Q: The target is a bacterial DUF4326 domain-containing protein: MPERVQLSRRRGYRKPEGAVVVARPSRWGNPFTVEEFGRHEAVRRYEQMIRWKLGDDPTLLDPLRGKDLACWCPFDGEPCHADVLLKLASEGETDD

The starting nanobody, numbered sequentially along its chain, is: EVQLVESGGGLVQAGGSLRLSCVASGIDISSEQMAWYRQPPGNERDWVATIYGSMTYYADSVKGRFTVSRDNAKNTLYLQMNSLEPEDTATYYCWDNDREIWGQGTLVTVSS

Folding the sequences together gives this model.
């Protein structure tokens, strides 16, 4: 199952093969900053934006399907925009 | 071929204003998530502003001074920069988020 993985600047770190980076400046980066909105609201606004884009292009998340998604967010139990992308990419897999 | 071409940069005194333009060709930016980034001399590119539809968002350092806008008929993204400070000196880049395309950049120098 696809999962979120954490990017690191530690010496010797390598991104898992096949994982897609979803941090800025990639196309998947979250424009809603934690500084302005707080962690939860930034992620909630991100989900609204992606759902809006999906309404215009149902294939938007096809490049992410089945892929682990890499971002800087810690595994601290708080929401992350990568989790939104994982959720929404899997929802599209249930068609027909 | 898709291209983004920035213009409008230059030398301006602190407190002054500039309007940057980013003319797109080969794509229609009206439905794209577009952004401005800037790269101060010797530094990495920093996010400045994002526009998607009618929604606009700004880095804290420029909020209240910069305004991002779009003219869909001209396929052009704008950045209105007011109350410029020497710290705003940078090369400014237009970014199409959905296609991951950078412009070539336009230099803004703010003198004290």
């Amino acid at each position: 199952m696809p999962e979120r993985v954490q990017l690191s600047r530690r010496r010797g770190y390598r991104k898992p093969e096949g994982a897609v980076v979803v941090a800025r400046p990639s196309r998947w980066g979250n424009p809603f900053t934690v500084e302005e909105f707080g962690r939860h609201e930034a992620v909630r606004r991100y989900e609204q934006m992606i759902r809006w884009k999906l309404g215009d292009d149902p294939t938007l998340l096809d490049p992410l399907r089945g892929k682990d998604l890499a971002c800087w967010c810690p595994f601290d139990g708080e929401p992350c925009h990568a989790d939104v992308l994982l959720k929404l990419a899997s929802e599209g897999e249930t068609d027909d | 071929e898709v291209q983004l071409v920035e213009s409008g940069g230059g030398l301006v005194q602190a407190g002054g204003s500039l309007r940057l333009s980013c003319v797109a060709s080969g794509i229609d930016i009206s439905s794209e998530q577009m952004a401005w980034y800037r790269q101060p001399p010797g530094n990495e590119r920093d996010w400045v502003a994002t526009i998607y539809g009618s929604m606009t968002y700004y880095a804290d350092s420029v909020k209240g001074r910069f305004t991002v806008s779009r003219d869909n008929a001209k396929n052009t993204l704008y950045l209105q920069m007011n109350s410029l400070e020497p710290e705003d000196t940078a090369t400014y880049y237009c970014w199409d988020n959905d296609r991951e395309i950078w412009g070539q950049g336009t230099l803004v120098t703010v003198s004290s």

A: All structures and binding effects discussed here are computed predictions, not measurements.

Q: What do S31R and W95R do together in the nanobody?

A: The design ranks worse. Originally, S31 in CDR1 has no lasting contact with the target, and W95 in CDR3 only grazes target P25, S26 and R27. The variant cannot be placed reliably, so contacts do not explain the drop. The starting design remains the template, the best design so far on which each step builds.

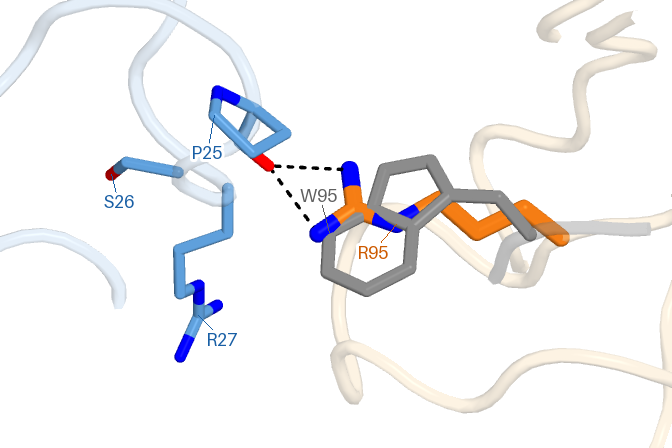
W95R beside target P25, S26 and R27, with the old side chain gray, the new one orange and target residues blue. These views use one predicted model apiece and draw its polar contacts as dashes; some don't hold up in repeat predictions, and the text doesn't count them.

Q: What about Y52E with D98Y?

A: The pair is predicted to be deleterious. In the template, Y52 in CDR2 rests against target W52 and K53, while D98 in CDR3 forms a salt bridge with that lysine. No dependable pose emerges for the variant. Losing either the aromatic packing or the charge pairing could be responsible.

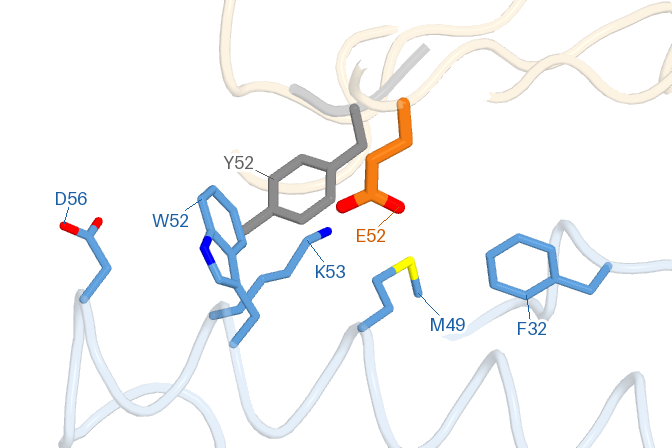
Y52E with target F32, M49, W52, K53 and D56.

Q: And Q33W alone, in CDR1?

A: This is expected to be a weaker binder. Q33 lies against target K53 and hydrogen-bonds to it. Tryptophan is much larger and lacks the amide oxygen that can accept a bond from lysine, which may explain the result, although the variant's placement is uncertain.

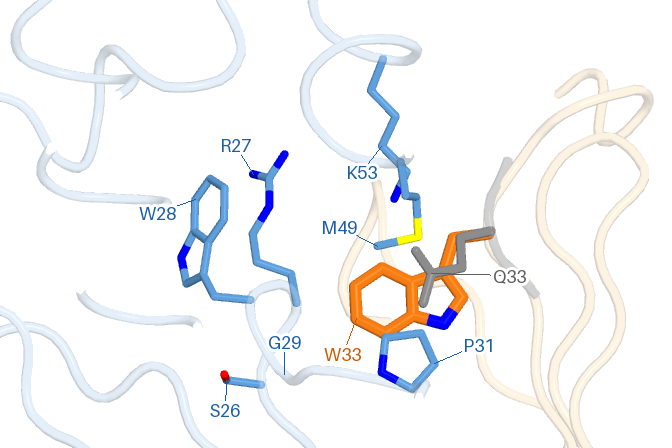
Q33W laid onto the earlier design's pose, near target R27, P31, M49 and K53.

Q: How does Q33E fare alongside S57 in place of tyrosine, Y57S?

A: The modelled interface improves, and both substitutions enter the template. E33 turns the hydrogen bond to target K53 into a salt bridge and also touches target M49. In CDR2, S57 gives up the tyrosine's packing against target F32 but hydrogen-bonds to the backbone of target P31. Binder M55 now meets target P31 and F32, and binder D60 reaches target E35. Both the new charge pair and the small hydroxyl side chain plausibly help, but their effects cannot be separated here.

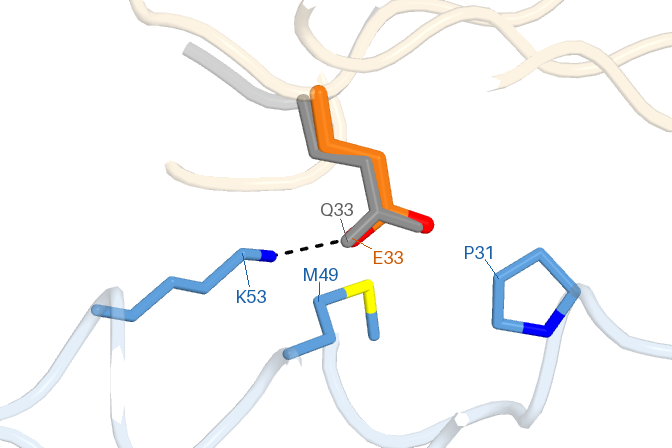
Q33E among target P31, M49 and K53.

Q: What follows from E33G with Y52R?

A: The variant ranks far worse and has no reliable pose. Glycine removes the side chain that pairs with target K53. Arginine replaces a tyrosine that lies across target M49, W52 and K53 and hydrogen-bonds to the tryptophan. Removing a negative charge while adding a positive one near that lysine is probably unfavorable.

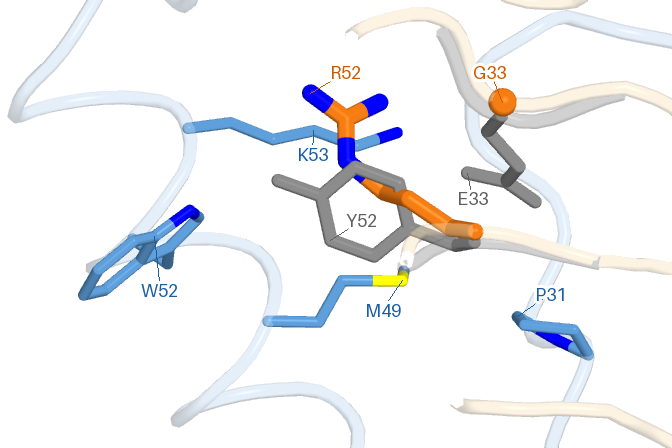
Y52R and E33G laid onto the earlier design's pose, with target P31, M49, W52 and K53.

Q: Suppose the step is S57D with D98S?

A: That is predicted to be highly damaging. S57 bonds to the backbone of target P31, while D98 has a backbone hydrogen bond to target R27 and a salt bridge to target K53. The new arrangement is unresolved, but serine cannot keep the salt bridge, and a charged aspartate cannot donate a hydrogen bond as a hydroxyl does. Either could matter.

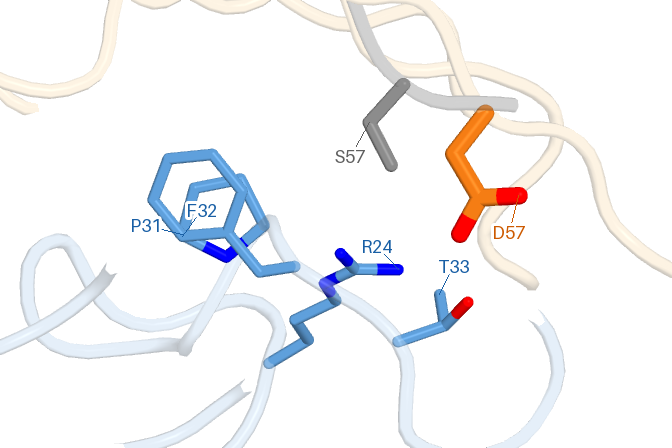
S57D near target R24, P31, F32 and T33.

Q: What does G53R do in CDR2?

A: It is predicted to be beneficial and joins the template. Glycine makes no persistent contact, whereas arginine extends along target W52 and forms a salt bridge with target D56. Its long stem and charged tip seem well matched to an aromatic ring beside an acid. Binder M55 trades target P31 for R45 and W52, binder S57 gains target F32, and binder W102 leaves target P25.

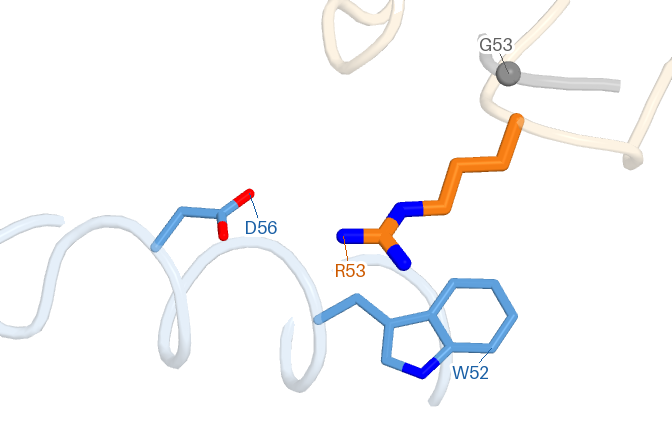
G53R beside target W52 and D56.

Q: And S57Y, which restores the original tyrosine?

A: The modelled interface deteriorates sharply. Tyrosine still touches target F32, but lacks serine's bond to the target P31 backbone and its contact with target F37. Binder Y58 loses a backbone hydrogen bond to target E36, binder K63 also leaves E36, and binder M55 leaves target R45. Binder W95 and W102 gain target P25, apparently too little to compensate. Serine seems to help seat the surrounding loop.

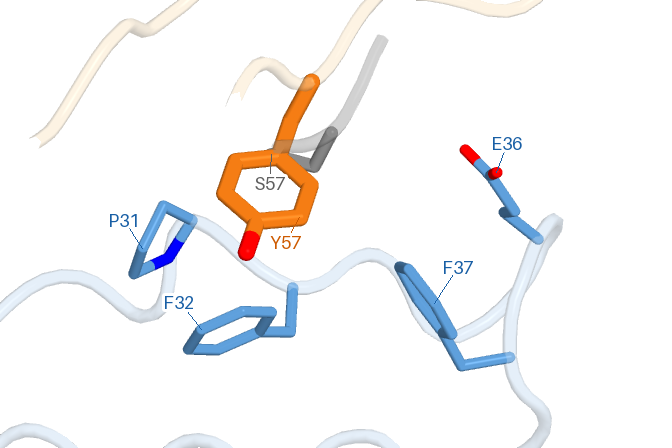
S57Y with target P31, F32, E36 and F37.

Q: How do R53Q and N97K turn out?

A: A much weaker binder is expected, with no trustworthy placement. Glutamine cannot reproduce R53's salt bridge to target D56. N97 in CDR3 sits against target R27 and bonds to its backbone, so lysine there might bring like charges together. Neither substitution can be blamed alone.

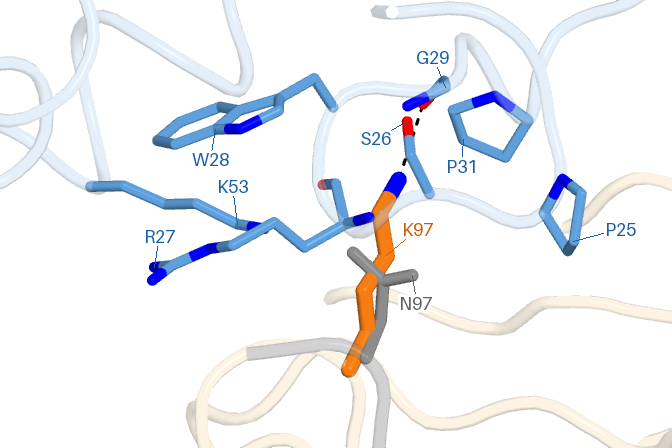
N97K near target P25 through G29, P31 and K53.

Q: What about R53L by itself?

A: It ranks worse. Leucine keeps the contact with target W52 but loses the salt bridge to target D56, and binder M55 slips off target R45. This suggests that arginine's charge adds something beyond nonpolar packing.

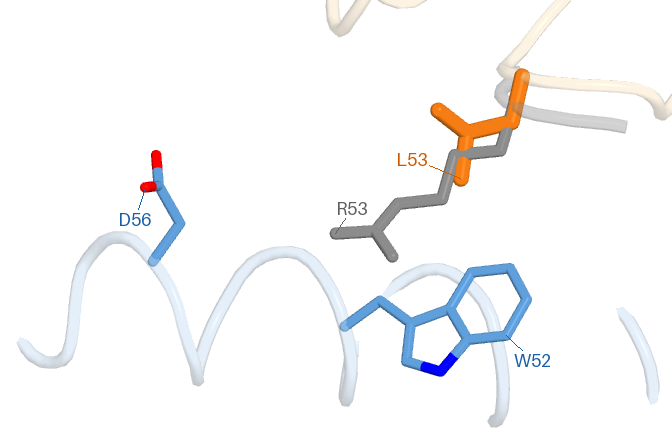
R53L next to target W52 and D56.

Q: And S57V?

A: Valine is predicted to be deleterious. It retains target F32 but loses F37, and has no hydroxyl for the target P31 backbone. Binder Y58 again loses its bond to target E36, and binder M55 leaves target R45 and W52, although binder W102 regains target P25. Modest size alone appears insufficient here.

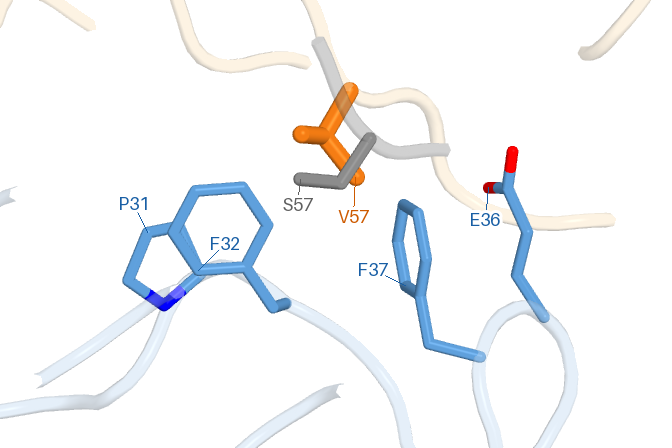
S57V among target P31, F32, E36 and F37.

Q: What happens with T50S in CDR2?

A: The substitution is predicted to be neutral, and the template keeps threonine. T50 rests against target P31, whereas serine, a methyl group smaller, only brushes it. That extra packing seems to contribute little.

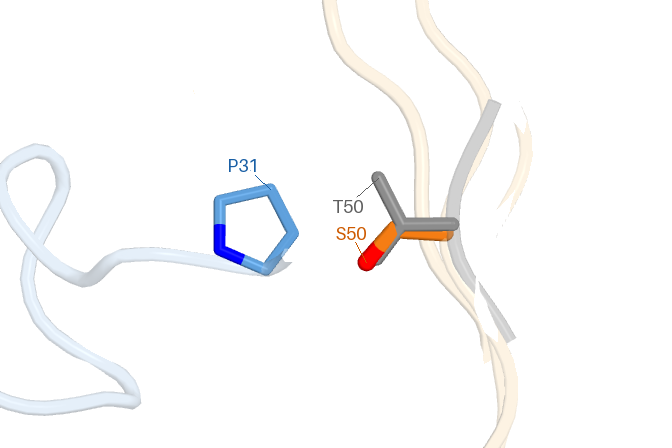
T50S beside target P31.

Q: How about Y52D together with E100Y?

A: This design ranks far worse and cannot be positioned with any certainty. Y52 covers target M49, W52 and K53, a surface that a short aspartate is unlikely to match. E100 in CDR3 lies against target R27 and bonds to its backbone, and tyrosine removes the negative charge beside that arginine. The cost could come from either site or both.

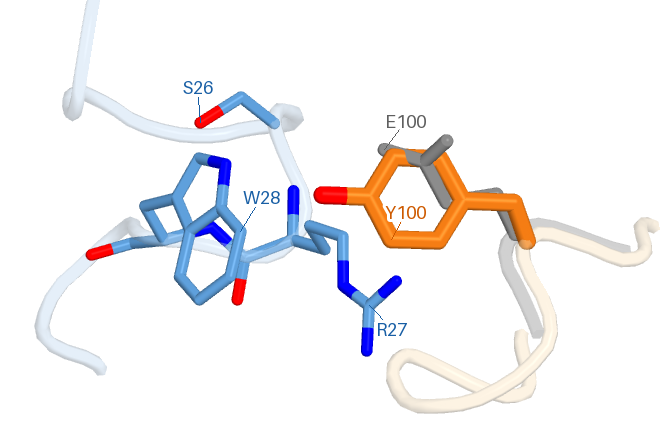
E100Y laid onto the earlier design's pose, with target S26, R27 and W28.

Q: And Y52M with N97T?

A: The pair is predicted to be tolerated, ranking about level with the template, which stays unchanged. Methionine contacts target M49, W52 and K53 just as tyrosine does, suggesting that a sizeable hydrophobic side chain can serve without a ring. T97 still touches target R27 but loses the bond to its backbone. Meanwhile, binder W95 bonds to the backbone of target P25, binder W102 touches that proline, and binder D98 adds packing against target K53.

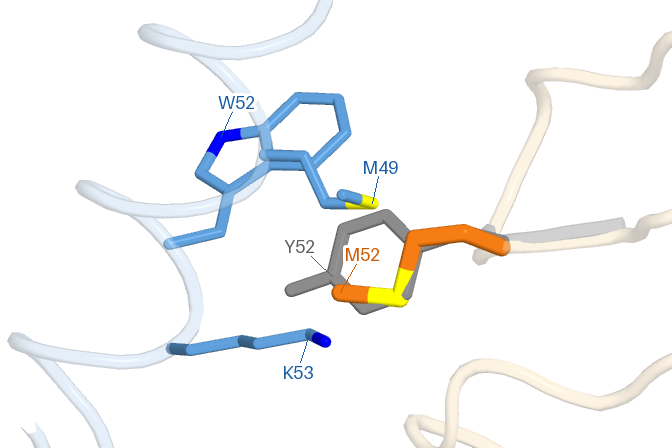
Y52M with target M49, W52 and K53.

Q: What does S57W do?

A: It ranks about the same, so serine stays in the template. The pose shifts, however, and tryptophan meets target M49 and W52 instead of P31, F32 and F37. Framework W47 moves from target R24 and T33 to F32, binder Y52 gains a hydrogen bond to target D56, and binder E33 leaves target M49. A large residue can apparently be accommodated when different contacts offset those lost.

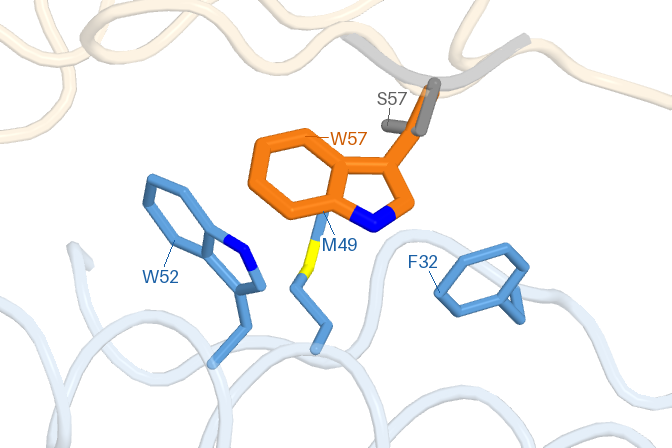
S57W with the old binder laid onto the new pose, near target F32, M49 and W52.

Q: What comes of T56A with S57N?

A: The modelled interface deteriorates. T56 in CDR2 only skims target F32 and F37, and alanine has no regular contact. N57 touches target P31 and F32 without serine's hydrogen bond. Binder Y58 loses its bond to target E36, and binder R53 and M55 leave target W52 and R45, respectively, while binder W95 and W102 gain target P25. Asparagine may have the wrong geometry despite being polar, though alanine could share the cost.

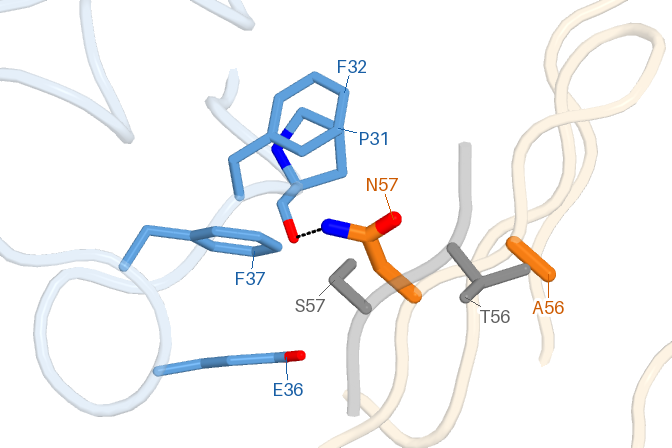
S57N and T56A beside target P31, F32, E36 and F37.

Q: What do S31R and W95R do on the current template?

A: They are predicted to be advantageous, and both are carried forward. S31 hardly reaches target D56, whereas R31 forms a salt bridge with it. W95 only grazes target P25, whereas R95 lies against it and bonds to its backbone. Binder N97 loses its contacts with target R27. The same pair ranks worse on the starting design, so the intervening substitutions may hold the nanobody where these long side chains can find partners. Their separate shares are unknown.

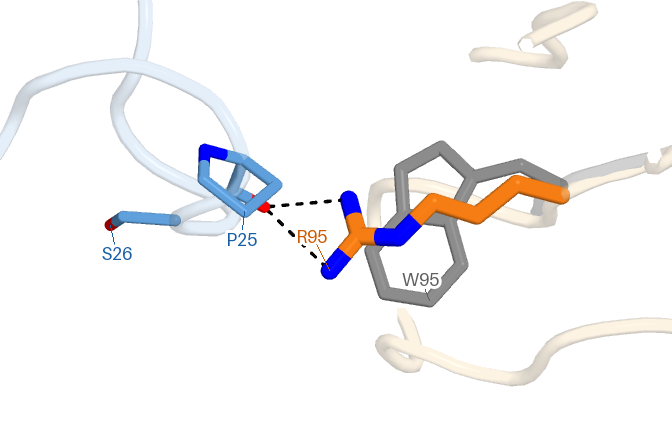
W95R near target P25 and S26.

Q: How does R31Y with D98V compare?

A: It is expected to be a far weaker binder. Y31 loses the salt bridge and only brushes target D56. V98 is scarcely in contact with target R27 and K53, where aspartate makes a backbone hydrogen bond and a salt bridge, respectively. Lost charge pairing at either site is a likely cause.

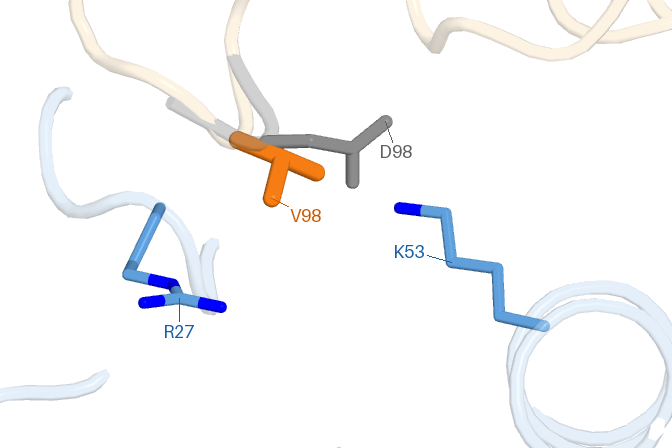
D98V with target R27 and K53.

Q: And T50Y with D98E?

A: The combination is predicted to be strongly deleterious. Y50 keeps target P31 and adds F32, while E98 preserves the salt bridge to target K53 but loses the backbone bond to target R27. These contacts do not fully explain so large a drop. Tyrosine's bulk or glutamate's extra length might disturb the fit.

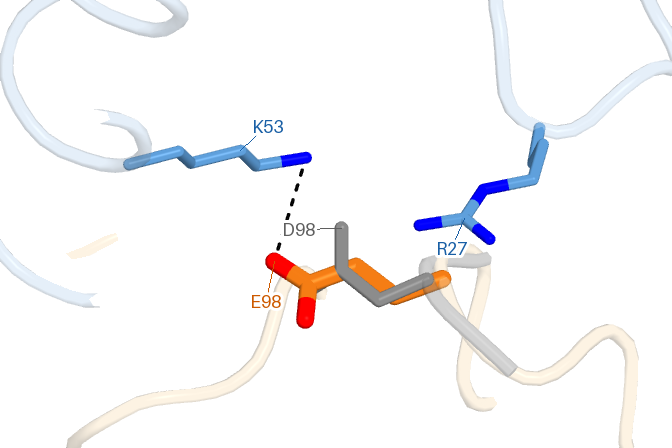
D98E beside target R27 and K53.

Q: Which design ranks best overall?

A: The one carrying S31R, Q33E, G53R, Y57S and W95R ranks far better than the start, with moderate confidence in its predicted interface. Its sequence is: EVQLVESGGGLVQAGGSLRLSCVASGIDISREEMAWYRQPPGNERDWVATIYRSMTSYADSVKGRFTVSRDNAKNTLYLQMNSLEPEDTATYYCRDNDREIWGQGTLVTVSS

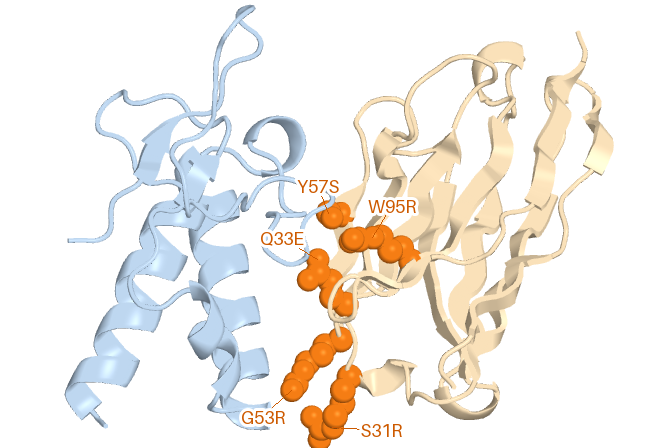
The whole final complex, with the target pale blue, the binder pale orange and side chains that differ from the start as orange spheres.

Q: What does this target want from a binder?

A: The predictions favor complementary charges around a hydrophobic patch. Binder E33 and D98 pair with target K53, while binder R31 and R53 pair with target D56. Binder Y52 and M55 cover target M49 and W52, and methionine also appears acceptable at binder position 52.

They also favor hydrogen bonds to the backbone of the target's loops: binder S57 to target P31, binder R95 to target P25, and binder E100 to target R27. Serine suits position 57, where only tryptophan, in a shifted pose, matches it among the residues tried. Threonine or serine serves at binder position 50. Binder W47, Y58, D60 and K63 extend the interface, but their preferences are untested.

The predictions argue against tyrosine or valine at binder position 57, tryptophan at 33 and leucine in place of R53. Designs that put a charge at binder position 52 or replace D98 also rank worse, though always with another substitution present. Finally, R31 and R95 are favored only on the later template, so a rejected pair can merit another look once the interface around it changes.